# Reshaping a nanobody against a DUF433 protein

The target was a bacterial DUF433 domain-containing protein.

Target sequence: MARRIVVDPTVHFGQPCIEGTRIPVYAVLELVQAGIPFSEIVQDYYPELSVEDVSKCVEYAVQVIKAEQMSVPVAPSPVPRSGGAARGRAGWSSGFPR

Starting nanobody: EVQLVESGGGLVQPGGSLTLSCAASGFTVSSNNMAWYRQAPGKKRELVAGINSDGNTDYMDSVKGRFTISRDNAKNSVYLQMNSLRAEDTAVYYCARLRPTGDVWAGAVESWGQGTLVTVSS

A model of the two together, with the target as the first chain:
């Protein structure tokens, strides 16, 4: 199945990487951002990966964003809540005026 | 046009040696990150060795001490010296140009060669 995303201080100085590789999540996400299909990423750019590994990189980014919108449970953040403040102005209106 | 042409593959006995060559055109080897990959039957292509534009090299664990990647800037070529060959080194070997990174193991491939077959068999 898909490999997990791991942080190893001895690999890329702790950048999140696909387990068993030295491929950082951000490098895969840059290809996704460029619009390259998952199948092409694994066939032409990173032959060591599977489509499921690419999907795991995207999932990791989603999880990071979700965690950032919540206060760190161990270290309370000052109010207002980070999620609300990060999108204080209506971000939706920038692409869809109506 | 970018081209990478590998040569030097062949049949060799266990414990033997081979030198693979990769002649590059359309870009300067010394200004790019270069690598050798290999693909054994039924397996995914894997990174074997890399050389950064700065001349720094790195290797997969199973080939350290046995394989050496090098380049000759005057010939615009990359080499893989393979010593103490084992049956598990049998594969098609590919020369590749990588996207710039500080670590060749993180670099996406930009260009592939056609491959050269290495068979290690008694």

All structures and outcomes here were predicted by a model, not measured, so real binding may differ.

## The binder's CDR3 loop

Round 1 tried D103H/W105D/A106N in CDR3 (numbered sequentially along the chain), and predicted binding was worse than that of the starting design. The swaps moved a negative charge, removed a large aromatic ring and added a polar amide. Neither version docked convincingly, so contacts could not explain the drop.

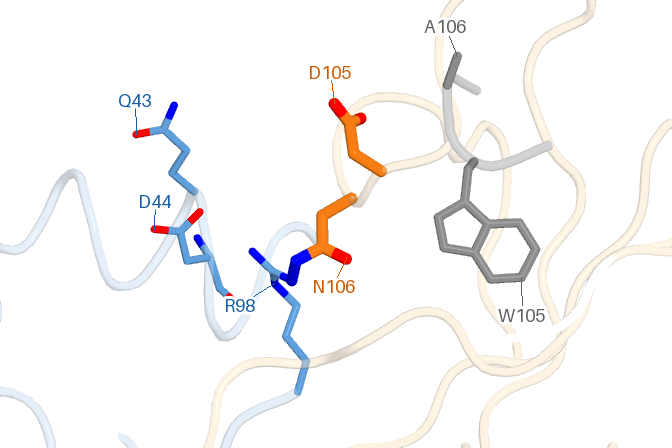
A106N and W105D overlaid near target Q43, D44 and R98, with old side chains gray, new ones orange and target residues blue. Only one of the repeated predictions is pictured each time, with dashes for its possible hydrogen bonds; the description keeps to bonds found in a majority of the models.

Round 2 looked at E110L, and the predicted call was no real change in binding. Trading an acid for a hydrophobic side chain late in CDR3 still left the nanobody without a reliable placement, and the starting design remained the current lead.

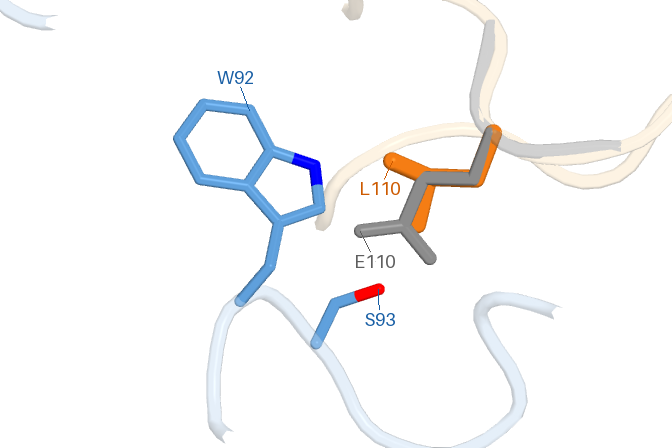
E110L overlaid near target W92 and S93.

In round 3, the computed affinity of R99M came out about even with the current lead. Methionine kept a long, flexible side chain while dropping the positive charge, but no clear binding mode emerged and the swap was set aside.

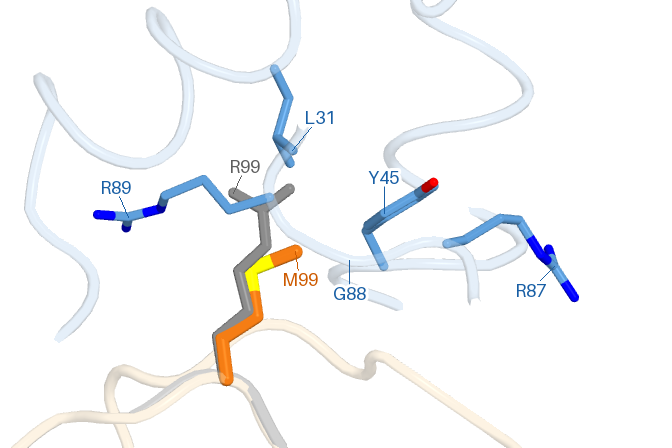
R99M overlaid near target L31, Y45 and R87 to R89.

The thing to know about T101I, in round 4, was that it strengthened the predicted interaction. The nanobody now settled into a defined position, with I101 grazing target H12, Y26, A27 and Y46. Isoleucine is branched like threonine but lacks the hydroxyl, which may have suited this largely aromatic patch, although such light contacts hardly explained the whole effect. T101I was carried forward.

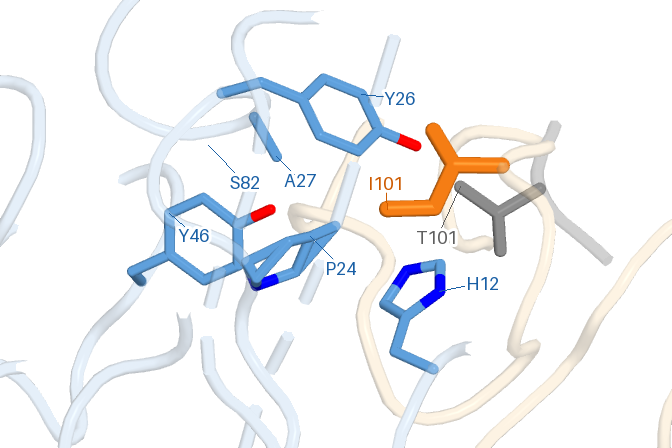
T101I with target H12, P24, Y26, A27 and Y46.

## Around target Y45 and Y46

When R99Q/A106L/G107D was made in round 5, predicted affinity fell sharply. In the current lead, binder R99 rested against target Y45, the backbone of A106 hydrogen-bonded to target Y46, and G107 brushed that same tyrosine. The variant had no dependable placement. Extra bulk and charge beside the ring could have been responsible, but the three swaps were not separated.

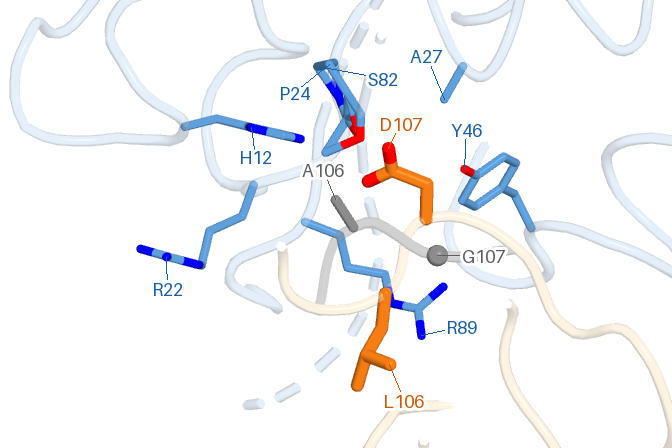
A106L and G107D overlaid near target H12, R22, P24, A27 and Y46.

Round 6 introduced G107A, and modelled binding was better than that of the current lead. Alanine touched target Y46 as lightly as glycine had, but the binder shifted and its D103 gained a hydrogen bond to target H12. Alanine restricts the backbone more than glycine, so the benefit may have come from loop shape. The current lead now carried T101I/G107A.

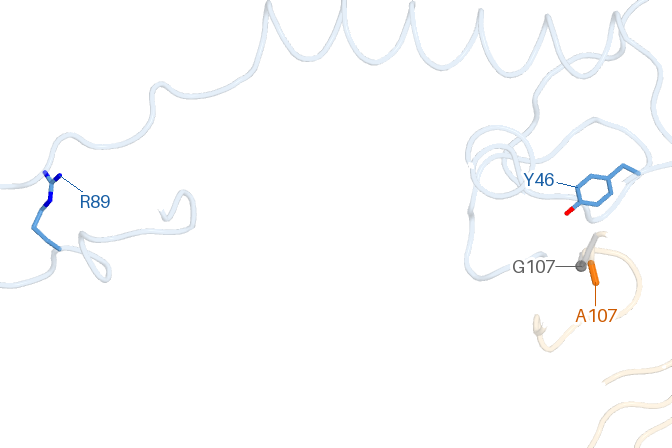
G107A with target Y46 and R89.

Round 7 looked at R99E/I101L/V109I, and the predicted call was much weaker binding. Beforehand, binder R99 skimmed target L31, I101 skimmed target H12 and Y26, and V109 shared a backbone-to-backbone hydrogen bond with target Y45. Afterward the model could not place the binder reliably. The charge reversal was the most drastic change chemically, but either reshaped hydrophobic residue might also have disturbed the loop.

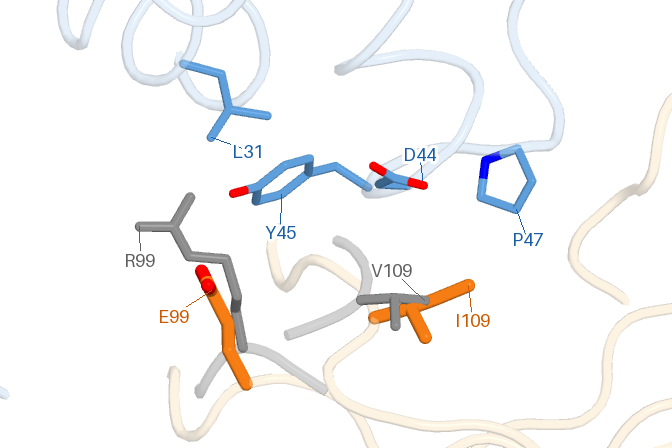
V109I and R99E with target L31, D44, Y45 and P47.

In round 8, the expected affinity of I101D/A108P/E110L came out far behind the current lead. Binder A108 had lain against target Y45 and Y46, hydrogen-bonding to the latter through its backbone, while E110 had no lasting partner. The defined binding mode disappeared. Aspartate at 101 put a charge where isoleucine had met target rings, a plausible cost, though this round could not single it out.

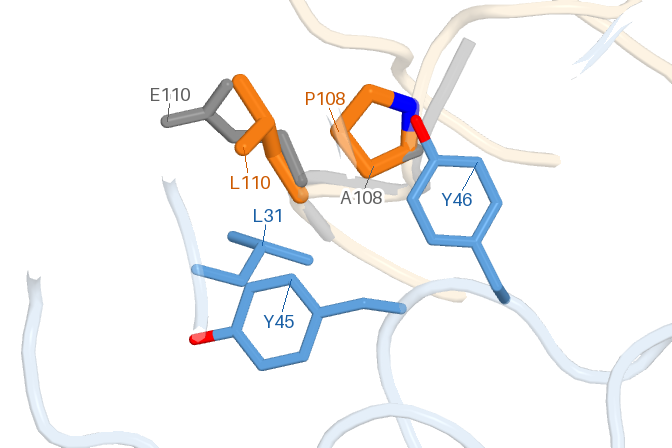
A108P and E110L with target L31, Y45 and Y46.

Round 9 returned to E110L alone, which left the predicted interaction essentially as it was. Neither glutamate nor leucine held a contact with the target, consistent with a side chain that had little to do in this setting. The swap was not kept.

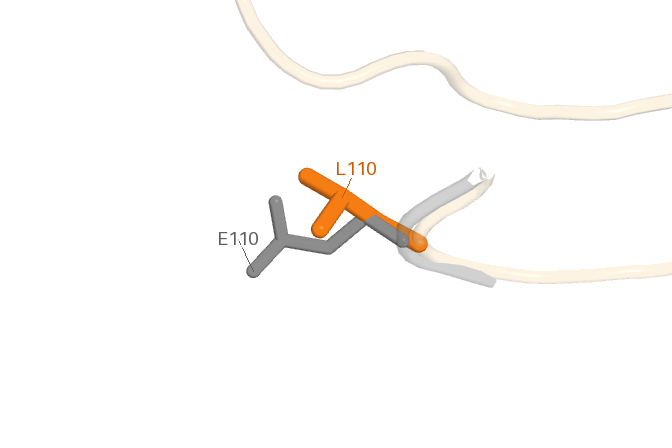
E110L, with no target residue near enough to draw.

With A107Y in round 10, computed affinity dropped steeply. Alanine had only just reached target Y46, and the tyrosine variant no longer docked convincingly. Two aromatic rings can stack well, but that takes room, which this position probably lacked.

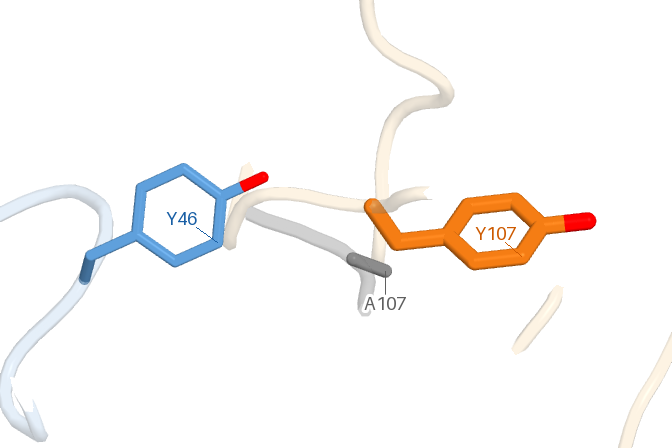
A107Y overlaid beside target Y46.

## Around target H12 and R22

After A106I in round 11, predicted binding was far worse than that of the current lead. Binder A106 had linked two parts of the site, nestling against target H12 while its backbone bonded to target Y46. With isoleucine there was no settled complex. A branched side chain may have held the loop too far out to make both contacts.

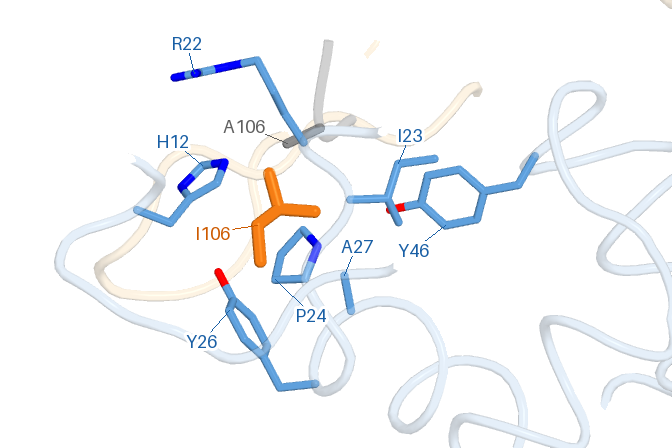
A106I overlaid near target H12, R22, I23, P24 and Y46.

Round 12 looked at D103S, and the predicted call was a large loss of binding. The binder's aspartate had pressed against target H12 and R22, forming a hydrogen bond with the histidine and a salt bridge with the arginine. The serine variant found no reliable position. Serine can hydrogen-bond, but it is shorter and neutral, suggesting that reach, charge or both mattered.

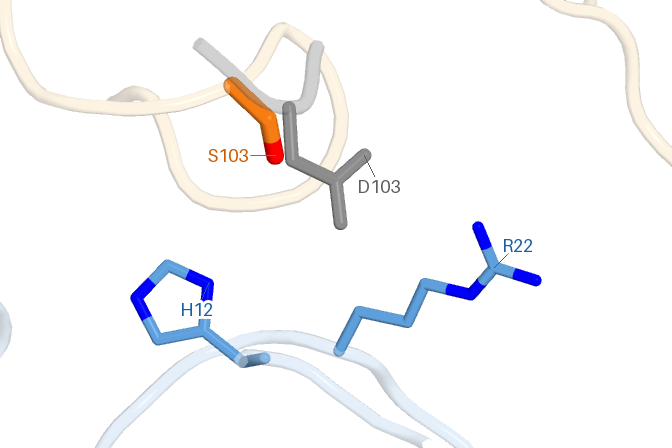
D103S with target H12 and R22.

## CDR3 across both target patches

In round 13, the modelled affinity of N52D/I101D/A108P came out far behind the current lead. Binder N52, in CDR2, had no persistent contact, whereas I101 lightly met target H12 and Y26 and A108 sat against target Y45 and Y46. Docking again became uncertain. The overlap with round 8 cast suspicion on I101D/A108P without distinguishing between the two.

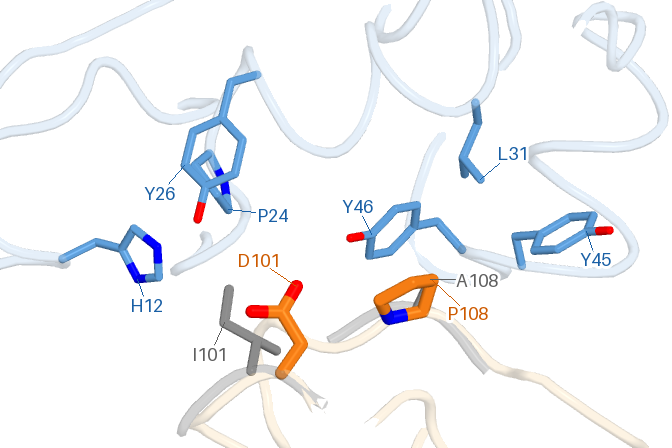
A108P and I101D with target H12, Y26, Y45 and Y46.

The thing to know about A107I, in round 14, was that it greatly weakened the predicted interaction. Alanine's slight contact with target Y46 gave way to an ill-defined complex. Since alanine had beaten glycine while tyrosine and isoleucine both fared badly, binder position 107 seemed to have room for a methyl group and little more.

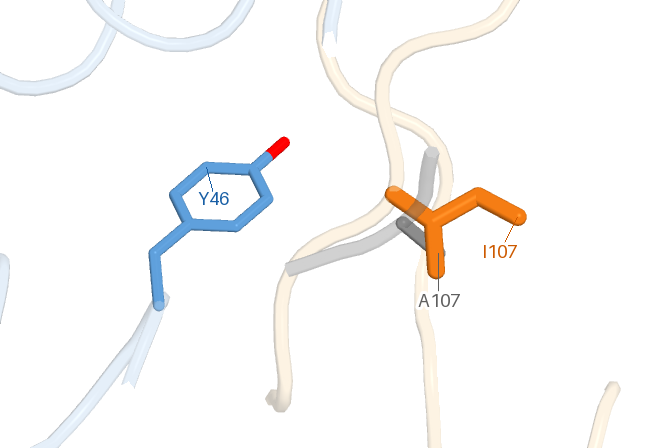
A107I overlaid beside target Y46.

When R99L/D103K/A106H was made in round 15, expected affinity plunged. Binder R99 had merely grazed target L31, but D103 and A106 had together engaged target H12, R22 and Y46, and the variant had no trustworthy placement. Lysine may have been repelled by target R22, and histidine may have crowded the alanine's space. Both ideas fit the earlier single swaps, though neither was isolated here.

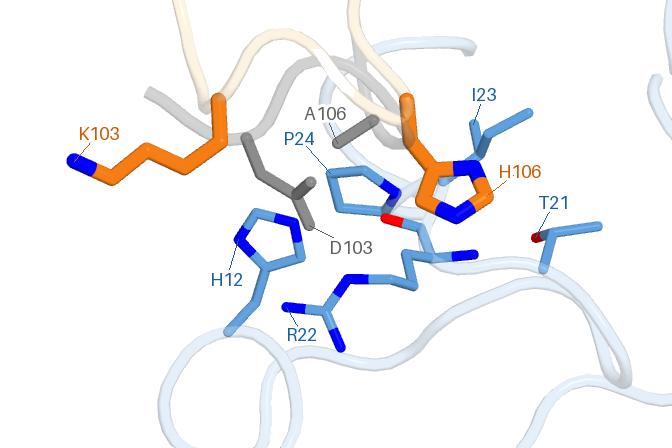
A106H and D103K overlaid near target H12 and T21 to P24.

Round 16 combined R99G/A108P/E110L, and predicted binding was far better than that of the current lead. Binder G99 gave up arginine's faint contact with target L31. P108 still lay against target Y45 and Y46, though without alanine's backbone hydrogen bond, and L110 leaned on target Y45 where glutamate had made no lasting contact. All three swaps were carried forward.

Proline stiffens a loop and fits well against aromatic faces, and leucine could extend that hydrophobic surface. Yet E110L alone had been neutral, and A108P had appeared in two heavy losses, both alongside I101D. Perhaps that aspartate caused those losses, or perhaps glycine at 99 let the loop accommodate the other swaps. The gain could be credited only to the combination.

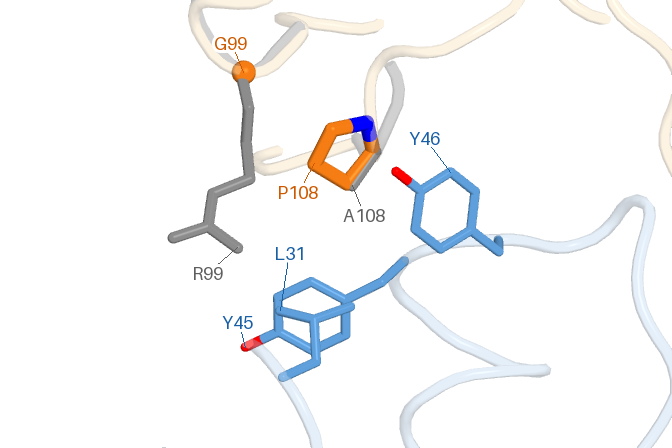
A108P and R99G with target L31, Y45 and Y46.

Round 17 looked at D103Y, and the predicted call was sharply reduced binding. Aspartate had kept its hydrogen bond to target H12 and salt bridge to target R22, and with tyrosine the binder lost its defined position. Both a small and a large neutral replacement had now done poorly, pointing to a need for the carboxylate.

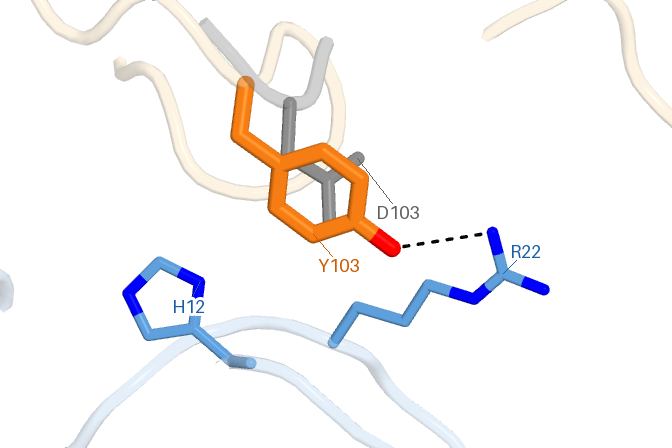
D103Y with target H12 and R22.

In round 18, the computed affinity of S111D came out about even with the current lead. Neither residue made a sustained target contact. Binder D103 lost its close packing against target R22, apparently at little cost, and the swap was not kept.

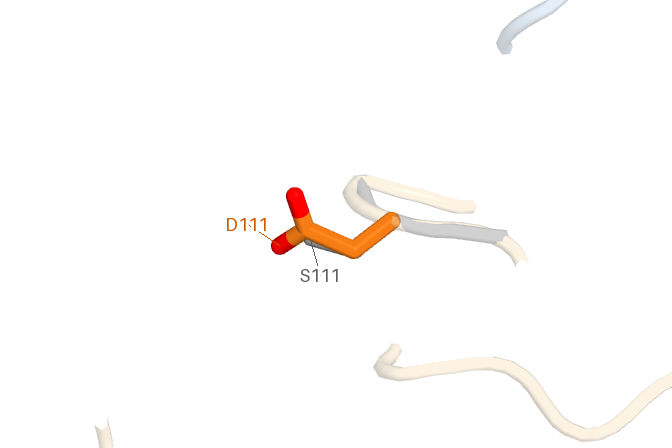
S111D, with no target residue near enough to draw.

## The interface as a whole

The best design carried R99G/T101I/G107A/A108P/E110L and was predicted to bind far better than the starting nanobody.

Final sequence: EVQLVESGGGLVQPGGSLTLSCAASGFTVSSNNMAWYRQAPGKKRELVAGINSDGNTDYMDSVKGRFTISRDNAKNSVYLQMNSLRAEDTAVYYCARLGPIGDVWAAPVLSWGQGTLVTVSS

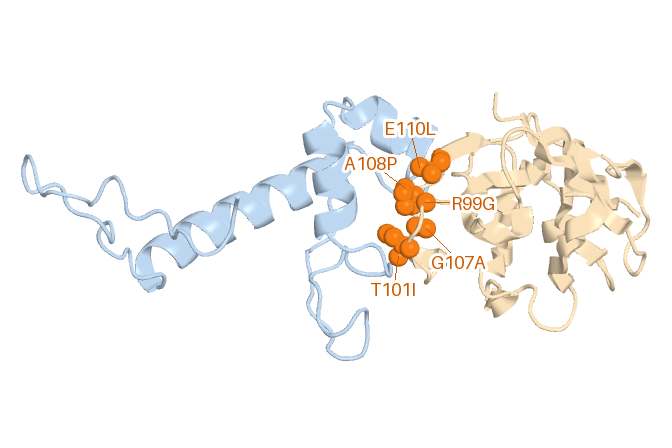
The whole final complex, with the target pale blue, the binder pale orange and side chains changed from the start as orange spheres.

The predictions favored a CDR3 that engaged two patches. At target H12 and R22, they preferred aspartate at binder 103, supported by W105 against the arginine and a small alanine at 106 against the histidine. At target Y45 and Y46, they preferred nonpolar side chains, with binder P108 against both rings and V109 and L110 against Y45. Backbone hydrogen bonds from binder A106 and V109 also held these tyrosines.

The unchanged framework contributed too. Binder Y37, R45 and W112 gathered around target P47, with Y37 hydrogen-bonding to target E48 and W112 to the backbone of target D44. Binder K44 lay near target R3, a possible repulsion that went untested.

Some favored binder residues made little contact and may have worked through loop shape: isoleucine at 101, alanine at 107, and glycine at 99 in company with P108 and L110. The predictions argued against removing the acid at 103, against bulky side chains at 106 or 107 and, less certainly, against aspartate at 101.